Target, a DUF3502 domain-containing protein from Clostridia: MSIGCIPQKDLGFSFDMTPVQTEYAQMQAVEQEYFNPITNGLVEYDEAIDEALKKLDEAGIDCFLEEYQKQFNAFYESKNK

Starting antibody Fv, VH and VL: VH: QVQLVQSGAEVKKPGSSVKVSCKASGGSISRSAVSWVRQAPGQGLEWMGWIIQYYGSINYAQKFQGRVIITADESSNTAYMELNSLKSEDTAVYYCAKADDSYYGRSRYSYFFGFDIWGQGTMVTVSS VL: DIVLTQTPLSLPVSLGDQASISCRSSQSEPLFASMVLRHWYLQKPGQSPKLLIYKVSRRASGVPDRFSGSGSGTDFTLKISRVEAEDLGVYFCSQTDIFGLVTFGAGTKLELK

The site is mostly helical, with the target's N-terminal loop alongside. It mixes hydrophobic target residues such as M27, F35, L53 and F64 with acidic ones such as E31, D57 and D62. At the start, CDR-H3 reaches the stretch from target Y45 to D62, CDR-L1 lies around target E31, and CDR-L3 spans target I6 and F64.

Residues are numbered sequentially along each chain, not by an antibody scheme. Every structure here is a prediction, and every verdict on binding is computed from those structures rather than measured. The baseline is the best design so far.

## Trial 1: CDR-L1

What does VL P30->L / M35->L do? It is predicted to be tolerated, with no real gain, so the baseline stands. VL position 30 makes no lasting contact as either residue. VL L35 rests against target E31, F35 and L56 just as methionine does, which suggests that a similarly sized aliphatic side chain can fill the same space.

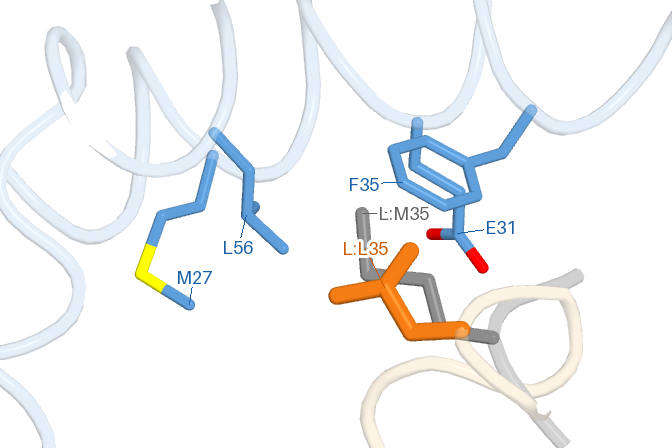
VL M35->L beside target M27, E31, F35 and L56, with the old side chain gray, the new one orange and target residues blue. Each close-up shows one of several predicted models, with close polar atoms joined by dashes; a bond that most other predictions lack is treated as absent in the text.

## Trial 2: CDR-H2 and CDR-L2

How about VH N59->H / VL R58->F? Predicted binding is essentially unchanged, and neither mutation is kept. VH N59 lies against target I6, whereas histidine only grazes target S2 and G4. VL F58 keeps arginine's contact with target Y45 but cannot form its salt bridge to target E44. That charge pair seems dispensable here.

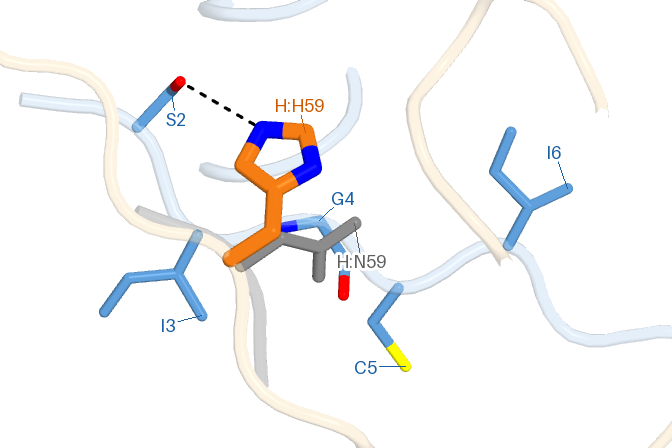
VH N59->H near the target loop from S2 to I6.

## Trial 3: CDR-H3 and CDR-L2

Does VH Y104->M / VL R58->W change the picture? This pair is predicted to be neutral, leaving the baseline in place. VH Y104 contacts target Y45 and I49 and hydrogen-bonds to the backbone of target D46; methionine merely brushes target D50. VL W58 trades the salt bridge for a broad ring against target E44, Y45 and D46. Either the changes offset each other, or this edge contributes little.

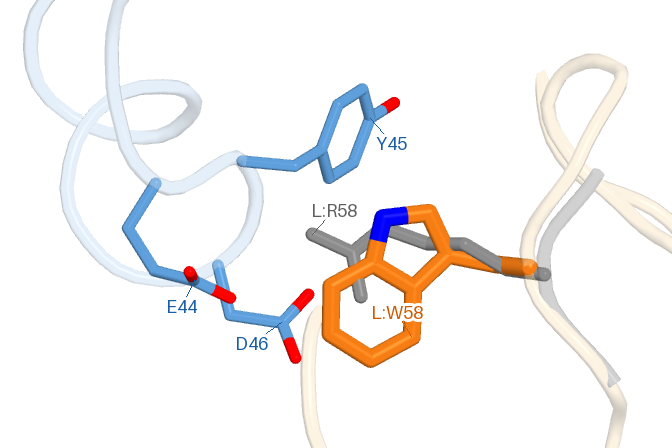
VL R58->W with target E44, Y45 and D46.

## Trial 4: CDR-L3

What follows from VL F99->Q / G100->T? It is predicted to be severely damaging and is discarded. In the baseline, VL F99 nestles among target I6, M27, F64 and L65, while VL G100 just reaches target I6. The variant cannot be placed reliably, so its contacts are unknown. A polar amide probably suits that hydrophobic cluster poorly, though replacing glycine may also strain the loop.

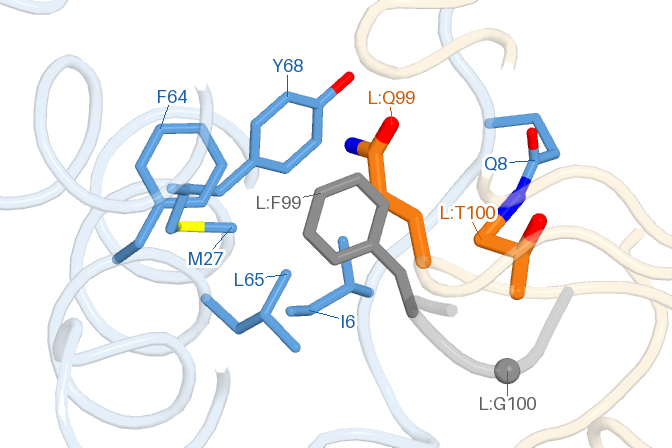
VL F99->Q / G100->T with target I6, M27, F64, L65 and their neighbors.

## Trial 5: CDR-H3 and CDR-L3

And VH Y104->R / VL F99->R? The two arginines are predicted to diminish binding, and the baseline holds. VH R104 finds no stable partner. VL R99 retains target I6 but loses target M27, F64 and L65. Since VH Y104 was replaced in trial 3 without a net cost, suspicion falls on putting a charge where the VL ring sat, although neither mutation is tested alone.

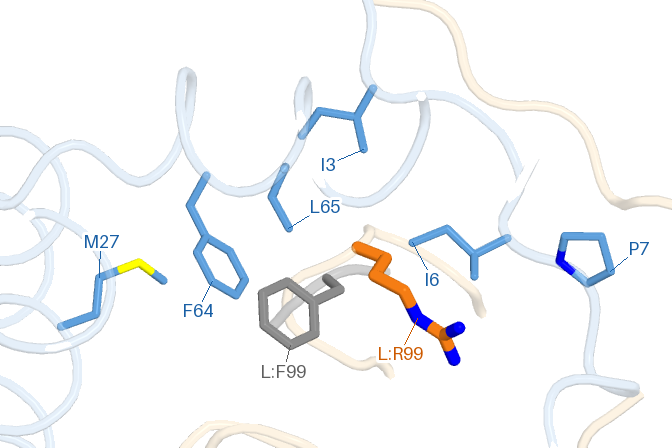
VL F99->R with target I6, M27, F64, L65 and their neighbors.

## Trial 6: CDR-L1 and CDR-L3

How does VL M35->F / G100->P fare? It is predicted to be damaging and is set aside. The new phenylalanine meets the same target residues as methionine, E31, F35 and L56, so lost partners there cannot explain the result. VL P100 gives up glycine's faint contact with target I6, and neighboring VL F99 loses that residue too. Proline may distort CDR-L3, or the rigid ring may fit less comfortably than a flexible chain.

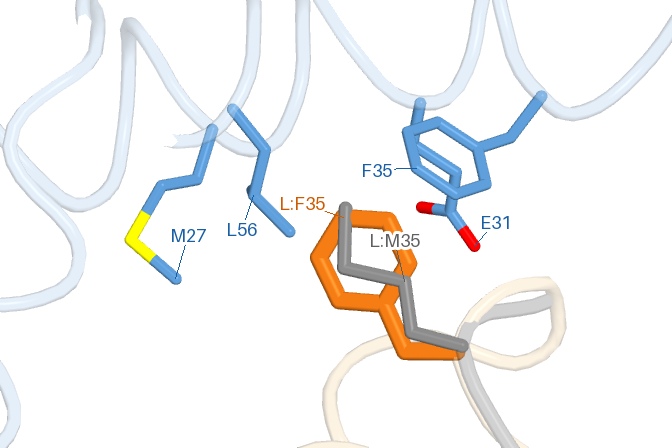
VL M35->F with target M27, E31, F35 and L56.

## Trial 7: CDR-L1

What happens with VL P30->L / S34->G? This is predicted to boost binding, and both mutations enter the baseline. VL L30 only skims target K9. VL G34 loses serine's side-chain contacts, including a hydrogen bond to target N36, but its backbone still bonds to target E31 and now also to target T39. Nearby, VL E29 gains a backbone hydrogen bond with target K9, and VH F112 reaches target F35.

Removing a proline and adding a glycine may let the loop settle more closely. VL P30->L brought no gain with a different partner in trial 1, which hints at the glycine without isolating it.

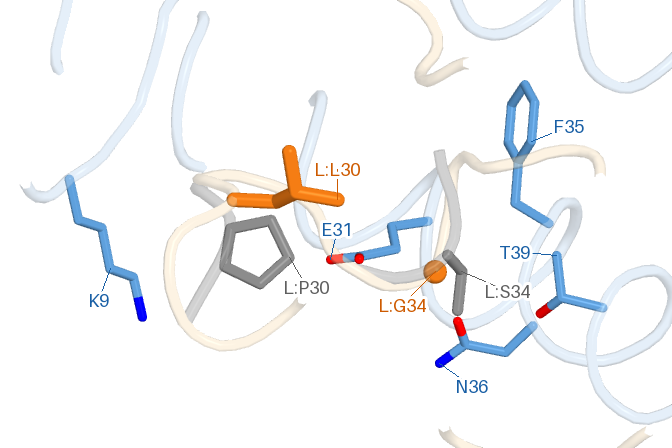
VL S34->G / P30->L with target K9, E31, F35, N36 and T39.

## Trial 8: CDR-L1 and CDR-L3

Where does VL F32->L / G100->P lead? Predicted binding diminishes sharply, so the trial 7 baseline remains. VL L32 still touches target Y24, M27, Q28 and E31, but offers less surface than the ring. VL P100 again has no lasting contact. The antibody moves, and VH W47 and N59 let go of target I6. Both trials containing this proline do poorly, so the loss cannot be assigned to the leucine alone.

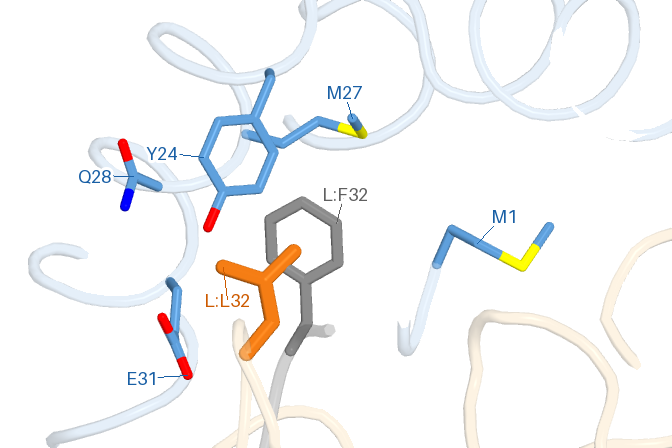
VL F32->L with target Y24, M27, Q28 and E31, among others.

## Trial 9: CDR-H3 and CDR-L1

What should we expect of VH Y103->G / VL M35->F? The pair is predicted to be highly damaging and is dropped. VH position 103 has no persistent contact in either this baseline or the variant, though glycine could loosen CDR-H3. VL M35 sits against target V30, E31, F35 and L56; phenylalanine keeps only target F35 and turns up beside target I38, Y45 and I49 as the complex rearranges. The bulkier ring may be hard to accommodate at the original spot.

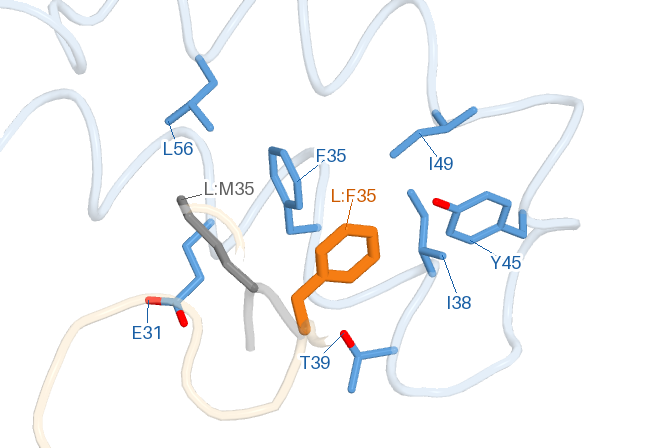
VL M35->F with target E31, F35, I38, Y45, I49 and L56, among others.

## Trial 10: CDR-L1

What comes of VL L31->P / M35->L? It is predicted to be advantageous and becomes the baseline, joining the trial 7 mutations. VL P31 gives up leucine's contacts with target P7, Q8, K9 and F64, and only grazes target Y24. VL L35 holds target E31 and F35 but releases target V30 and L56. The antibody reseats, and VH R108 exchanges its salt bridge to target D62 for packing against target D62, L65 and E66.

The mutated residues lose contacts, so local packing does not explain the gain. Proline may fix a useful loop shape, but its share cannot be separated from leucine's.

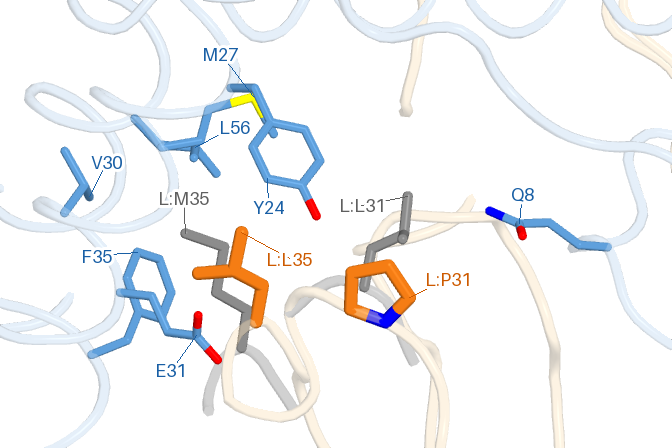
VL M35->L / L31->P with target Q8, Y24, V30, E31, F35 and L56, among others.

## Trial 11: CDR-H3

Does VH Y103->G / S110->Y make a difference? It is predicted to diminish binding, and the baseline stays. Neither position holds a steady contact before or after. Yet the binding orientation changes, with VL K55 losing target I49 and VL F99 losing target P7. An indirect effect through the shape of CDR-H3 is plausible.

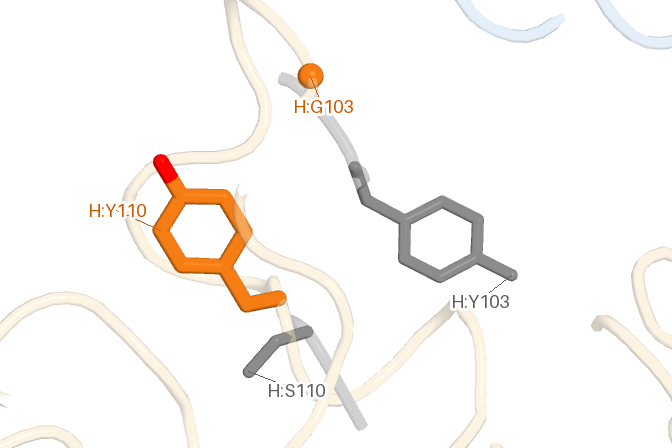
VH S110->Y / Y103->G, with no target residue near enough to be drawn.

## Trial 12: CDR-H3

What about VH R106->S / F113->P? These mutations are predicted to be damaging and are not carried forward. In the baseline, VH R106 lies along target L53 and forms a salt bridge with target D57, and VH F113 also covers target L53. Serine and proline keep none of this, and VH Y109 loses its hydrogen bond to target D57. A new hydrogen bond from VH S107 to target D62 apparently cannot compensate for the lost charge pairing and hydrophobic cover.

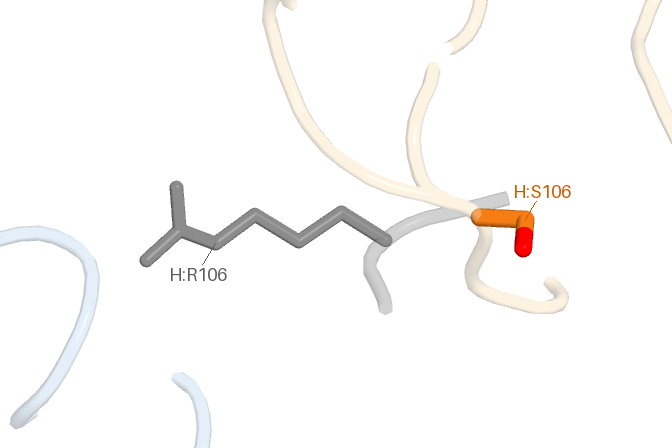
VH R106->S, with the old binder overlaid on the new pose and no target residue near enough to be drawn.

## Trial 13: CDR-L1

How does the design respond to VL L30->Y / L35->F? Binding is predicted to diminish, so both leucines stay. VL Y30 extends leucine's contact with target P7 to target C5 and I6. VL F35 adds target M27 and L56 to the leucine's partners. However, the antibody shifts, breaking backbone hydrogen bonds from VL A33 to target E31 and from VL G73 to target T39. Larger rings may gain local contact at the expense of the overall fit.

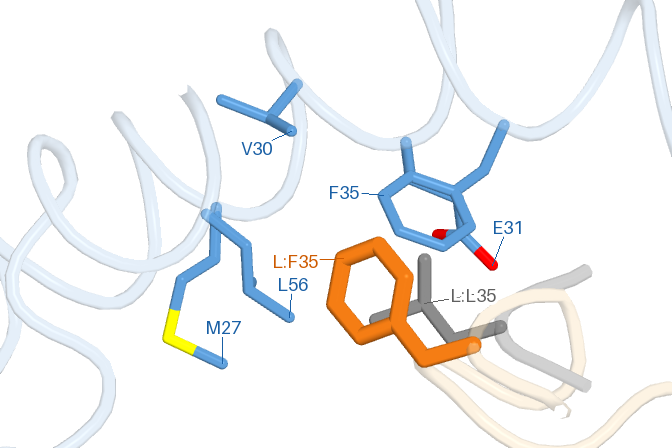
VL L35->F with target M27, V30, E31, F35 and L56.

## Trial 14: CDR-L1

What is the effect of VL G34->T / L37->P? It is predicted to diminish binding greatly, and the baseline is retained. VL T34 keeps the backbone bond to target E31 and adds hydrogen bonds to target E31 and N36. VL P37 loses leucine's contact with target I49, and VH R108 returns to a salt bridge with target D62 as the complex shifts. Trading away glycine while introducing proline may bend the loop unfavorably, whatever bonds are added.

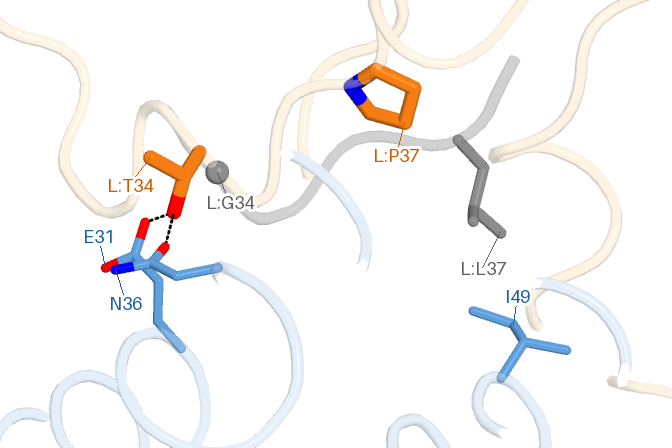
VL G34->T / L37->P with target E31, N36 and I49.

## Trial 15: CDR-L1

What does VL F32->Y / L35->V bring? It is predicted to be very damaging and is rejected. In the baseline, VL F32 fits against target Y24, M27, Q28 and F64, and VL L35 against target E31 and F35. No dependable placement emerges for the variant. Tyrosine's hydroxyl may crowd a snug site, or the shorter, beta-branched valine may fall short of its partners.

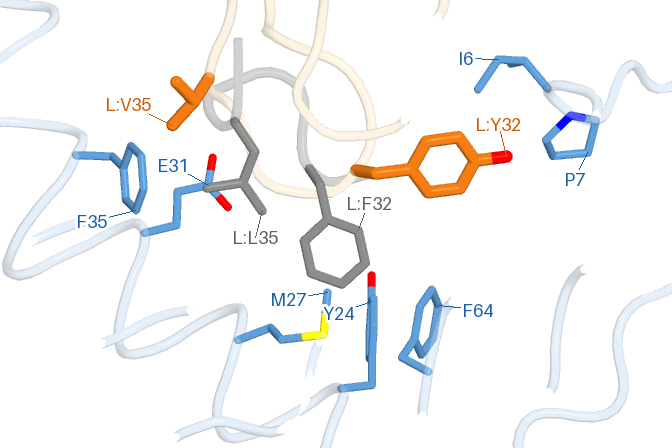
VL F32->Y / L35->V with target Y24, M27, E31, F35 and F64, among others.

## What the target wants

The best design is the trial 10 baseline, carrying VL P30->L / L31->P / S34->G / M35->L with VH unchanged. It is predicted to bind far better than the start, though the modelled interface is only moderately certain.

Its sequence: VH: QVQLVQSGAEVKKPGSSVKVSCKASGGSISRSAVSWVRQAPGQGLEWMGWIIQYYGSINYAQKFQGRVIITADESSNTAYMELNSLKSEDTAVYYCAKADDSYYGRSRYSYFFGFDIWGQGTMVTVSS VL: DIVLTQTPLSLPVSLGDQASISCRSSQSELPFAGLVLRHWYLQKPGQSPKLLIYKVSRRASGVPDRFSGSGSGTDFTLKISRVEAEDLGVYFCSQTDIFGLVTFGAGTKLELK

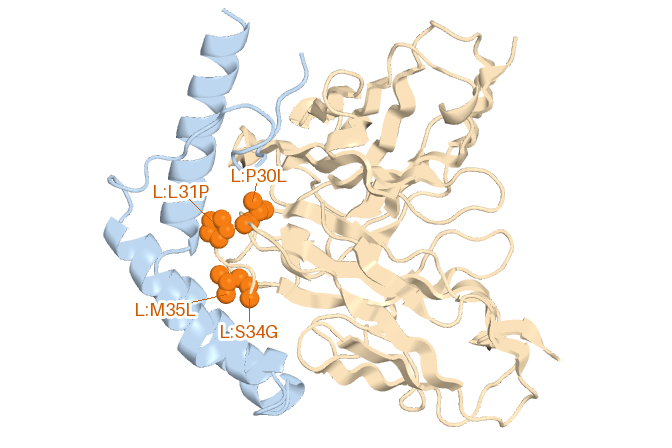
The whole final complex, with the target pale blue, the binder pale orange and side chains that differ from the start as orange spheres.

Because every trial pairs mutations, preferences at single positions are inferences. The predictions favor phenylalanine at VL 32, against target Y24, M27, Q28 and F64, and at VL 99, against target P7, F64 and Y68. They favor a medium aliphatic side chain at VL 35, beside target E31 and F35. Around it, VL L30, P31 and G34 accompany a loop that bonds to target E31 through the backbone of VL A33 and G34, while VL L37 covers target I49.

In CDR-H3, the predictions favor keeping the positive charge of VH R106 and the hydroxyl of VH Y109 at target D57, with VH F112 and F113 over target L53. VH 59, VH 104 and VL 58 look more permissive, at least in the starting design.

They disfavor polar or charged residues at VL 99, leucine or tyrosine at VL 32, phenylalanine or valine at VL 35, glycine at VH 103, and proline at VL 37, VL 100 or VH 113. Above all, they favor a well-seated CDR-L1 over bulkier side chains that simply touch more of the target.